# Refining a Small Binder Against the Chaperone SpaK

The target is the type III secretion system chaperone SpaK from Chromobacteriaceae, shown here in a sequence that may be one domain of it. Chaperones of this family hold secreted proteins ready for export.

Target, SpaK: MNPISFSNQIHQGIDRIVLEMAMQIGLPPDQIKPIGQASSIALKVQGLPDVMLSVAEDRLWIWSLLPIHDERSLMLHASEALSILTTAIEGVETGQLTLGMSEHGYELKALVELDLLKRDHGLKQVFQGFVAQLYRFCEVYQIKGA

Binder, the 64-residue starting design and first template: SLSDFEKVEIEVEYEDLDGNEREASITIPFDDDLEGIYLVEIEPNKALVIVIANGKYFLYELEQ

Folding the sequences together gives this model.
């Protein structure tokens, strides 16, 4: 992959609307950058755990912390969890979600395909696809969000 | 089902140069076409959050 070509492609799509806004308010266009520096974005949907967007090393993660704190609790519904984790979803690098244990409990997560974000409805599709699987986890484990 | 969700609240957190946490929040319909979220630093302790949805942009100023 050519790094110069990748950088140019990142700035082509939705950036036209942002560029028009920047010109209207007098900001140099090169001051406008996607979320990626020491910031945290939470997408809060009532009834679900928060969906987080995080950027590290030019990679965009979508993830949610589940209130499942040990393997025994997770394994109570292992068959359903495997069904969810093996479901194909679009817009993520592996084509499916990953479940991992952190110090704060199990996390449902995926690495977002950056090229998808350049296409119409890309961010919406990734977000809604993630929420669909998060909702299935919440139904299976009887998680009622805040 | 996804049709049961009406809204999504987008909360952006930003740590300024002094280490103070700043945040802004907007709510949009769940089915809106969320296209992008941008953070723009305009002064040492002041930033804008720009949310693009359905071909329109929304500006929010993060204050001290």
């Amino acid at each position: 992959m050519n790094p110069i070509s990748f950088s140019n492609q990142i700035h082509q799509g939705i950036d036209r609307i942002v560029l028009e806004m920047a010109m209207q308010i007098g900001l140099p266009p090169d001051q406008i950058k996607p979320i990626g520096q020491a910031s945290s974005i939470a997408l809060k949907v009532q009834g679900l755990p928060d969906v987080m967007l995080s950027v590290a090393e030019d990679r965009l993660w979508i993830w949610s912390l589940l209130p499942i704190h040990d393997e025994r609790s997770l394994m109570l519904h292992a068959s359903e969890a495997l069904s969810i984790l093996t479901t194909a979803i679009e817009g993520v690098e592996t084509g499916q979600l990953t479940l991992g244990m952190s110090e704060h409990g199990y996390e449902l997560k995926a690495l977002v395909e950056l090229d998808l974000l350049k296409r119409d409805h890309g961010l919406k599709q990734v977000f809604q696809g993630f929420v669909a699987q998060l909702y299935r986890f919440c139904e299976v484990y009887q998680i009622k969000g805040a | 089902s996804l049709s049961d969700f009406e809204k999504v609240e987008i909360e952006v957190e930003y740590e300024d140069l002094d280490g103070n946490e700043r945040e802004a929040s907007i709510t949009i319909p769940f089915d809106d076409d969320l296209e992008g979220i941008y953070l723009v630093e305009i002064e040492p302790n002041k930033a804008l959050v720009i949310v693009i949805a359905n071909g329109k942009y929304f500006l929010y100023e993060l204050e001290q």

The site on the target combines strands, helices and loops. One strand runs through Ile32, Lys33, Pro34 and Ile35, another through Ser40, Ile41, Ala42, Leu43 and Lys44. Around them lie helix residues such as Ile14, Met21, Phe127, Gln128 and Val131. Much of this surface is greasy, with lysines at its edges.

The starting binder lays strands alongside the target's. Its Glu9 and Glu11 pair backbone to backbone with the target's Lys44 and Ala42, and Glu11 also forms a salt bridge with Lys44. Its Phe5 and Phe30 sit against greasy target residues, including Val45 and Val131.

Structures and outcomes alike are computed, not measured: each verdict is an in silico prediction of binding, based on how a model rates the interface. Each mutant is compared with the template, the best design so far.

## The first strand, the loops and Leu59

Mutant 1 carries valine in place of Glu15 and glutamate in place of Asp33. It is predicted to destabilize the complex severely, so the template stays. In the template, Glu15 only grazes the target's Ala38, while Asp33, in a loop, hydrogen-bonds to His121. With both replacements the model finds no placement it trusts. Glutamate keeps the charge but is longer, so a poor fit at 33 is possible; valine's share cannot be separated.

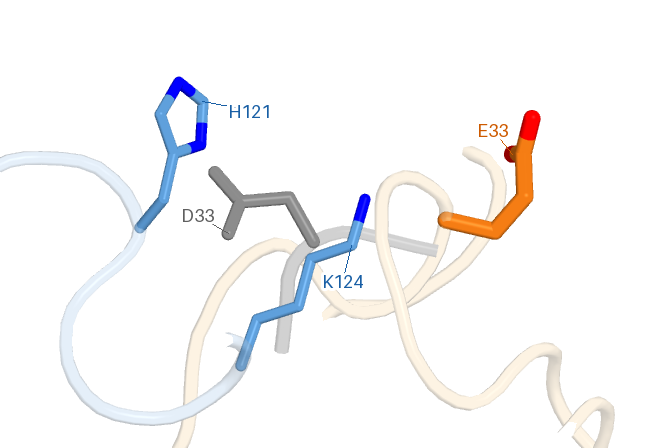
Glutamate in place of Asp33, near the target's His121 and Lys124, with the old side chain gray, the new one orange and the target's residues blue. Only one of the repeated predictions is pictured each time, with dashes for its possible hydrogen bonds; the text counts only contacts that most of the models share.

Mutant 2 carries lysine in place of Phe5 and tryptophan in place of Leu59. In silico it underperforms the template by a wide margin and is dropped. Phe5 nestles among the target's Val45, Leu48, Val131 and Tyr135, and Leu59 rests on Met21. Again no trustworthy placement emerges. A charged lysine probably suits that greasy pocket badly, though the bulkier tryptophan may also contribute.

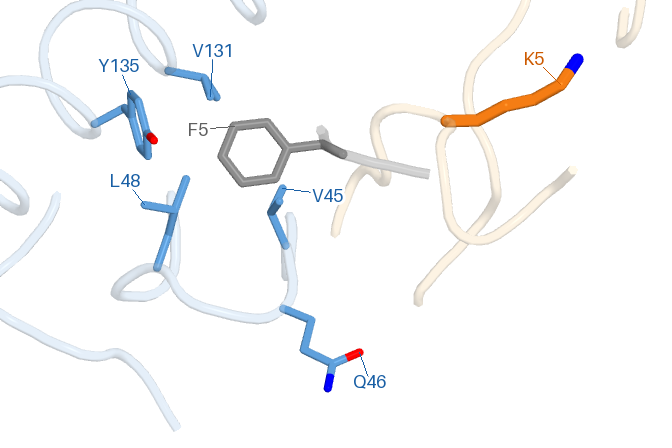
Lysine in place of Phe5, beside the target's Val45, Leu48, Val131 and Tyr135.

## The loop at Asp32 and the last strand

Mutant 3 carries alanine in place of Asp32 and tyrosine in place of Phe58. It is predicted to strengthen binding, and becomes the new template. Residue 32 skims the target's Lys124 before and after, and residue 58 has no lasting contact either way. The contacts therefore do not explain the gain.

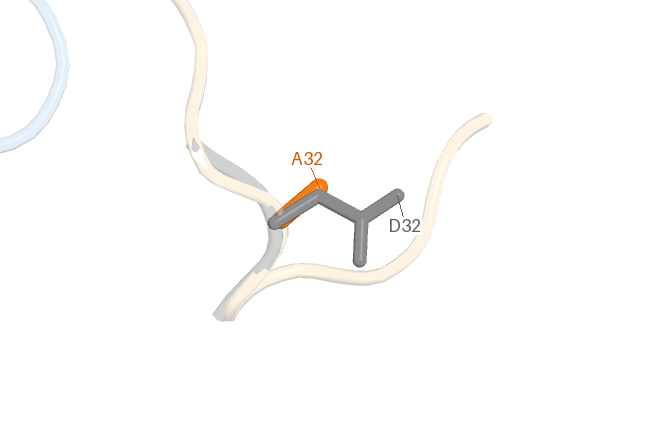
Alanine in place of Asp32, with no target residue close enough to be drawn.

Mutant 4 carries lysine in place of Glu6 and phenylalanine in place of Tyr57. It far outperforms the template in silico and replaces it. Residue 6 has no lasting contact in either design. Tyr57 lies on the target's Met21; as the binder shifts, Phe57 instead pairs backbone to backbone with Ala38 and lies against Ala38, Ser39, Ser40, Ile41, Leu53, Val55 and Leu60. The binder's Leu34 also gains Leu43 and Phe127, while its Glu13 gives up backbone pairing with Ser40. Phenylalanine lacks tyrosine's polar hydroxyl, which may suit this largely greasy pocket, but the two replacements are not tested apart.

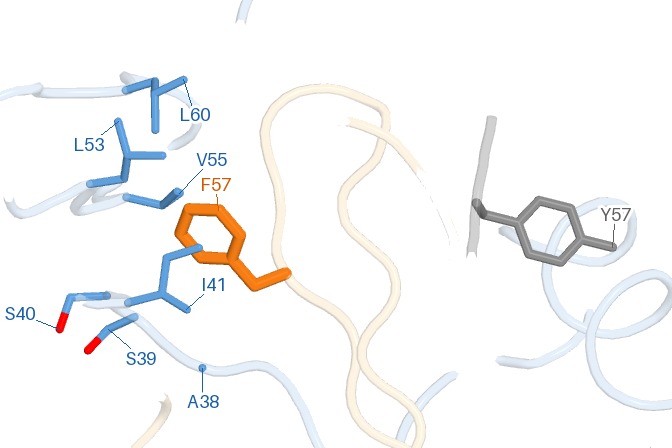
Phenylalanine in place of Tyr57, among the target's Ala38, Ile41, Leu53, Val55 and Leu60.

Mutant 5 carries aspartate in place of Ser1 and glutamate in place of Lys7. It is predicted to improve binding greatly, and both changes are kept in the new template. Ser1 brushes the target's Tyr135, a touch Asp1 loses. Residue 7 skims Lys44 and Val45 in both designs. Elsewhere, the binder's Tyr60 gains a hydrogen bond to the backbone of Asp15, while Ile37 lets go of Ile17 and Met21. Glutamate puts a negative charge near Lys44 where lysine put a positive one, which may help; the pair shares the credit.

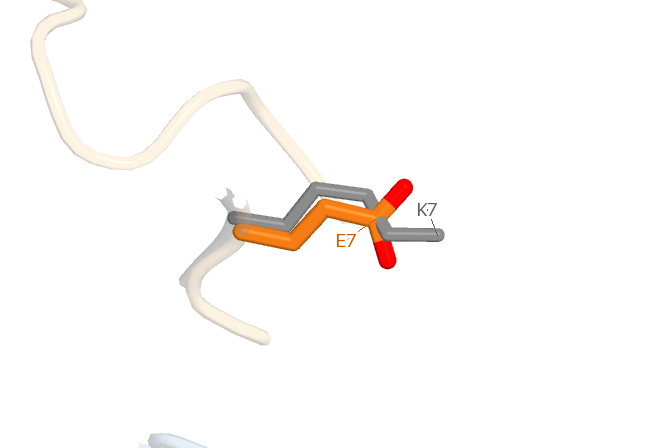
Glutamate in place of Lys7, with no target residue close enough to be drawn.

Mutant 6 carries proline in place of Phe57 and lysine in place of Glu63. It is predicted to weaken binding drastically, and the template holds. The binder shifts again: Pro57 keeps none of Phe57's contacts and rests only on the target's Met21, while Lys63 loses the backbone pairing that Glu63 makes with Gln31. Proline lacks a backbone N–H and phenylalanine's aromatic ring, a likely handicap here, though Lys63 changes at the same time.

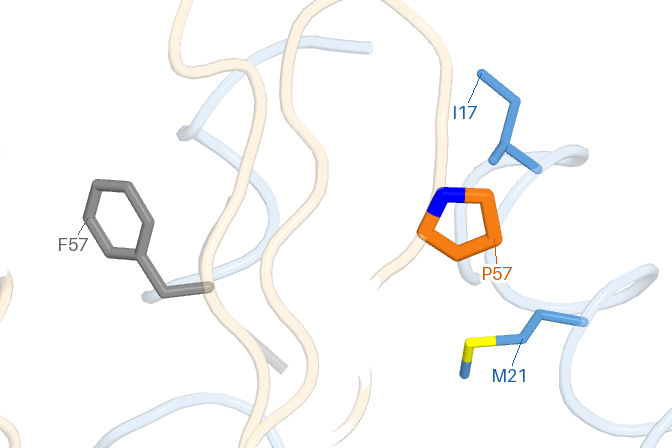
Proline in place of Phe57, near the target's Ile17 and Met21.

## Leu17, Asp33 and two greasy contacts

Mutant 7 carries methionine in place of Leu17 and asparagine in place of Asp33. It is predicted to bind about as well as the template, which stays. Met17 keeps Leu17's contacts with the target's Lys33 and Ile35. Asn33 still lies against His121 but loses the hydrogen bond, which suggests that this bond adds little on its own.

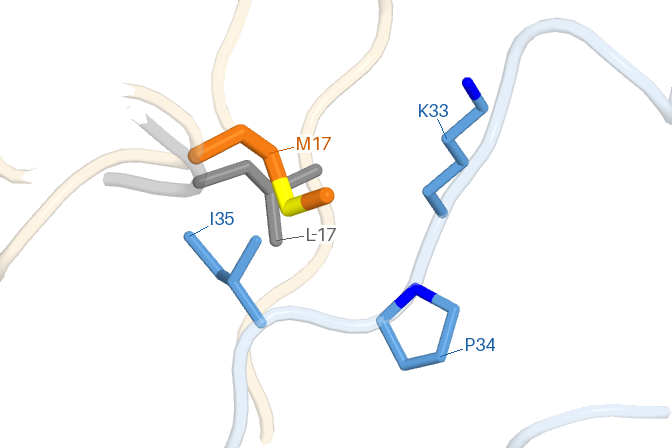
Methionine in place of Leu17, beside the target's Lys33, Pro34 and Ile35.

Mutant 8 carries glutamine in place of Val8 and tryptophan in place of Leu62. It is predicted to impair binding heavily and goes no further. Val8 sits against the target's Leu43, Val45 and Phe127, and Leu62 against Leu27, Gln31 and Ile32. With both replaced, the model settles on no reliable placement. Glutamine's polar side chain probably fits poorly among greasy neighbours, but tryptophan's extra bulk could matter as much.

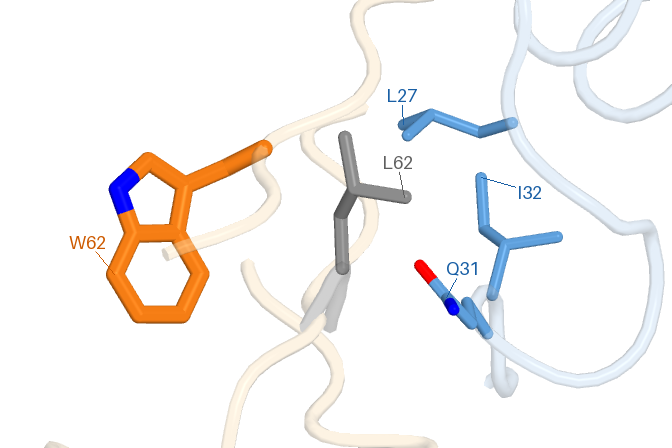
Tryptophan in place of Leu62, near the target's Leu27, Gln31 and Ile32.

Mutant 9 carries valine in place of Leu17 and serine in place of Asp33. In silico it performs level with the template, which is unchanged. The shorter Val17 makes only light contact with the target's Lys33 and Ile35, and Ser33 trades the hydrogen bond to His121 for slight touches on His121 and Lys124. Both positions appear to tolerate smaller side chains.

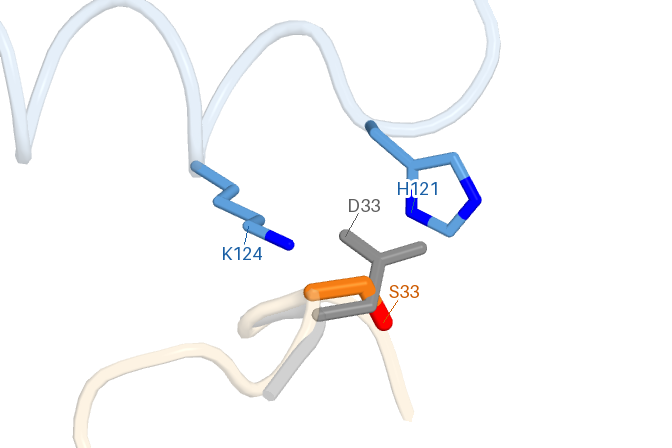
Serine in place of Asp33, near the target's His121 and Lys124.

## Glu9, Glu63, Lys56 and Tyr58

Mutant 10 carries lysine in place of Glu9 and leucine in place of Glu63. Predicted binding is essentially unchanged, and the template remains. Lys9 keeps both the backbone pairing and the side-chain contact with the target's Lys44, despite the like charges. Leu63 keeps its backbone pairing with Gln31, so the backbone may matter more than the side chain there.

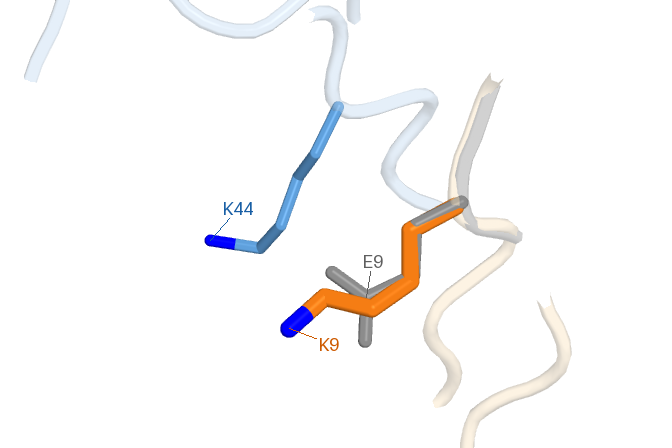
Lysine in place of Glu9, beside the target's Lys44.

Mutant 11 carries serine in place of Lys56 and valine in place of Glu63. It is predicted to neither strengthen nor weaken binding noticeably, so the template stands. Lys56 forms a salt bridge with the target's Asp58; Ser56 gives it up for faint touches on Gln37 and Val55. Val63 retains the backbone pairing with Gln31. The salt bridge seems to contribute little overall.

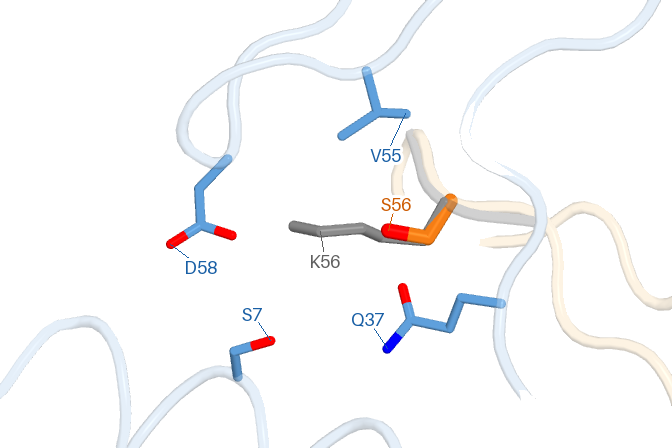
Serine in place of Lys56, near the target's Gln37, Val55 and Asp58.

Mutant 12 carries lysine in place of Tyr58 and lysine in place of Glu63. It matches the template in silico without displacing it. Tyr58 rests on the target's His11, Ile14 and Gln37, whereas Lys58 keeps only Gln37. Lys63 holds its backbone pairing with Gln31 this time, which hints that Pro57 is the larger problem in mutant 6.

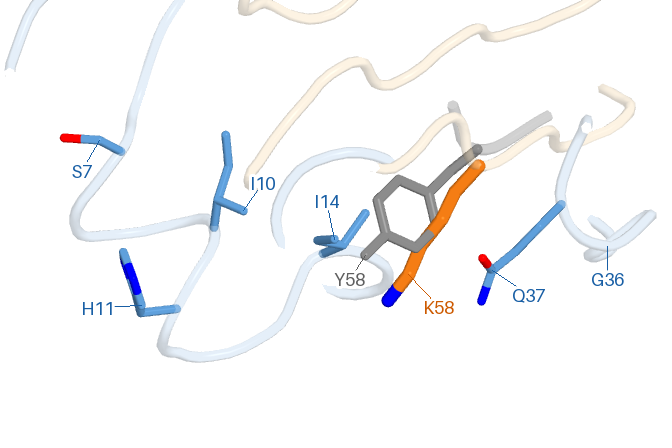
Lysine in place of Tyr58, near the target's His11, Ile14 and Gln37.

## Leu17 again, Phe30 and the end of the chain

Mutant 13 carries phenylalanine in place of Leu17 and asparagine in place of Gln64. It is predicted to leave the complex about as stable as before, and the template is kept. Phe17 covers the same Lys33 and Ile35 on the target, and Asn64 still lies against Leu27. Position 17 seems to accept an aromatic ring as readily as a smaller greasy side chain.

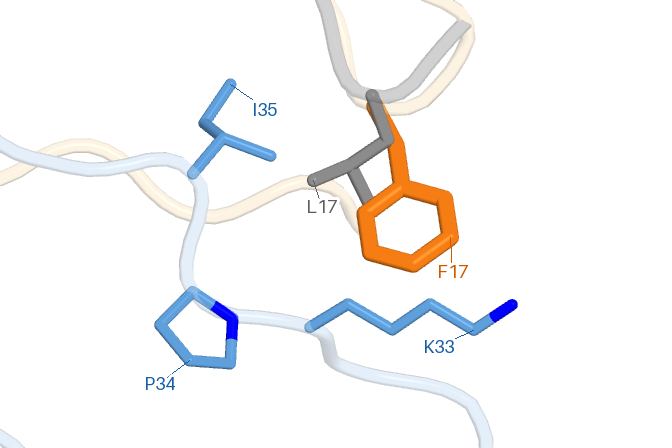
Phenylalanine in place of Leu17, beside the target's Lys33, Pro34 and Ile35.

Mutant 14 carries tyrosine in place of Phe30 and histidine in place of Lys56. It shows no clear predicted gain or loss, and the template does not change. Tyr30 keeps Phe30's contacts with the target's Val45, Phe127, Gln128 and Val131, and its backbone adds a hydrogen bond to Gln128. His56 replaces the salt bridge to Asp58 with a hydrogen bond. The aromatic ring, common to both residues at 30, may be what counts there.

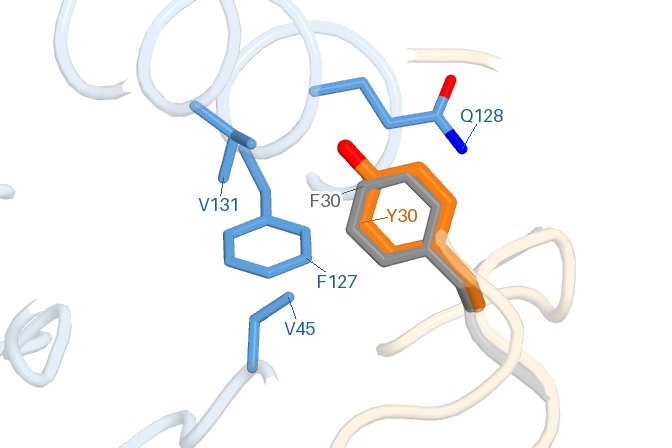
Tyrosine in place of Phe30, among the target's Val45, Phe127, Gln128 and Val131.

Mutant 15 carries isoleucine in place of Lys56 and tryptophan in place of Tyr58. Its predicted binding is on a par with the template's, so nothing is carried forward. Ile56 swaps the salt bridge with the target's Asp58 for contact with Gln37, and Trp58 preserves Tyr58's contacts with His11, Ile14 and Gln37. A larger aromatic appears to fit at 58 without adding anything.

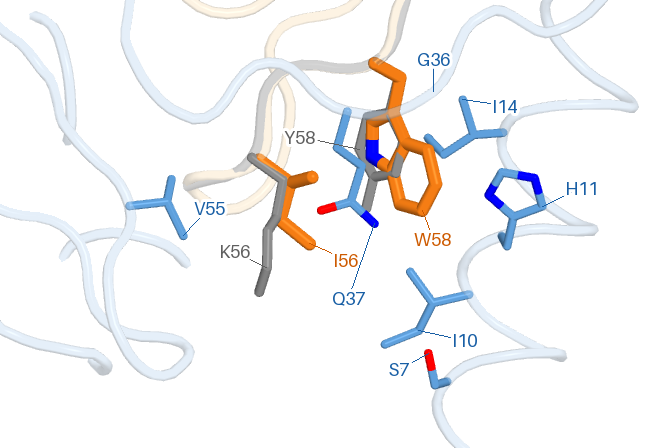
Tryptophan in place of Tyr58 and isoleucine in place of Lys56, near the target's His11, Ile14, Gln37 and Val55.

## Glu35, Ile52 and Asp31

Mutant 16 carries phenylalanine in place of Glu35 and methionine in place of Ile52. It is predicted to destabilize the complex markedly, and the template survives. Glu35 lies against the target's Leu123 and Ile52 against Ile41; neither replacement keeps a lasting contact. The binder's Leu34 also loses Leu43, and Tyr60 loses its hydrogen bond to the backbone of Asp15. This broader loosening fits the fall, but which replacement starts it is unclear.

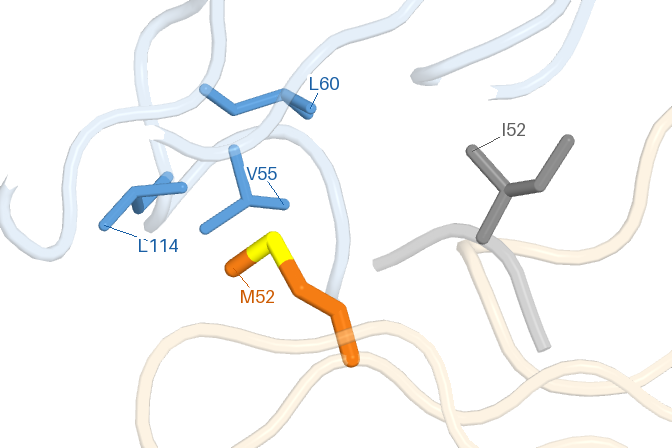
Methionine in place of Ile52, near the target's Val55, Leu60 and Leu114.

Mutant 17 carries glutamate in place of Asp31 and aspartate in place of Glu35. It is predicted to bind much like the template, which is retained. Glu31 keeps the backbone hydrogen bond to the target's Lys124 and gains a hydrogen bond to Gln128. The shorter Asp35 just reaches Leu117 and Leu123, so close contact at 35 seems dispensable on its own.

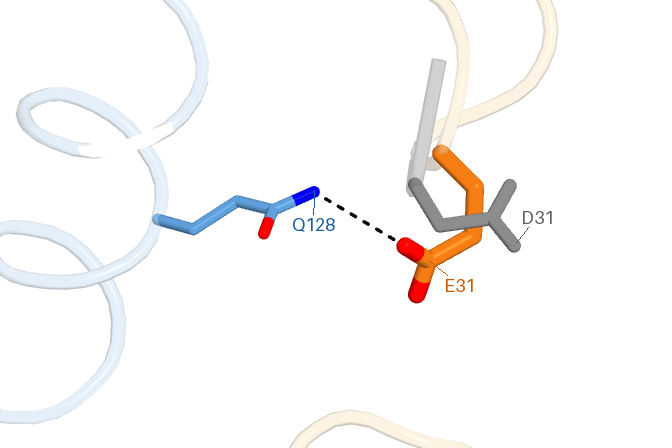
Glutamate in place of Asp31, near the target's Gln128.

## The finished interface

The best design overall is the template set by mutant 5. It carries Asp1, Lys6, Glu7, Ala32, Phe57 and Tyr58, and is predicted to bind far better than the starting design.

Final binder: DLSDFKEVEIEVEYEDLDGNEREASITIPFDADLEGIYLVEIEPNKALVIVIANGKFYLYELEQ

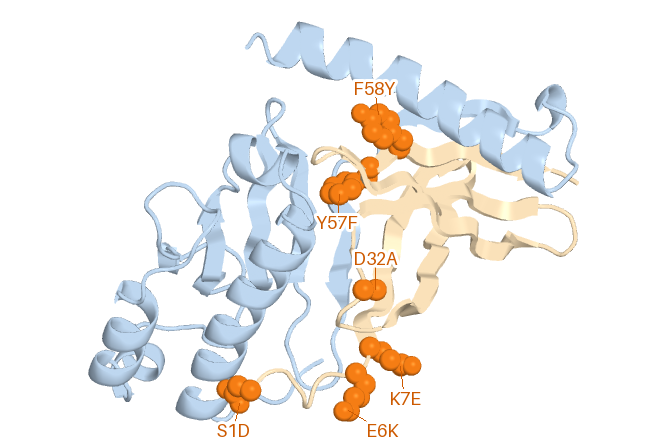
The whole final complex, with the target pale blue, the binder pale orange and the side chains that differ from the start shown as orange spheres.

## What this target wants from a binder

The predictions favor greasy side chains where the binder meets greasy target surface. Phe57 makes the broadest set of contacts, reaching from Ala38 to Leu60, and the predictions favor keeping it and avoiding proline. Phe5 and Val8 face similar surroundings; lysine at 5 and glutamine at 8 both appear in failed mutants, though each arrives with a tryptophan, at 59 or 62, that may share the blame. At 30, an aromatic ring is a sound choice, whether phenylalanine or tyrosine.

Backbone pairing along the strands also deserves protection. At 63, leucine, valine and lysine are all tolerated when the pairing with Gln31 survives. Negative charge near Lys44 is reasonable, as Glu7 arrives with a large predicted gain, but it is no strict rule, since lysine at 9 is tolerated.

Other positions are forgiving. Position 17 accepts several greasy side chains, 56 accepts small, polar or greasy ones, and 58 accepts lysine or tryptophan. At 33, asparagine and serine are tolerated, while the longer glutamate appears only in a failed pair. Caution also suits 35 and 52: phenylalanine and methionine fail there together, although aspartate at 35 does no predicted harm.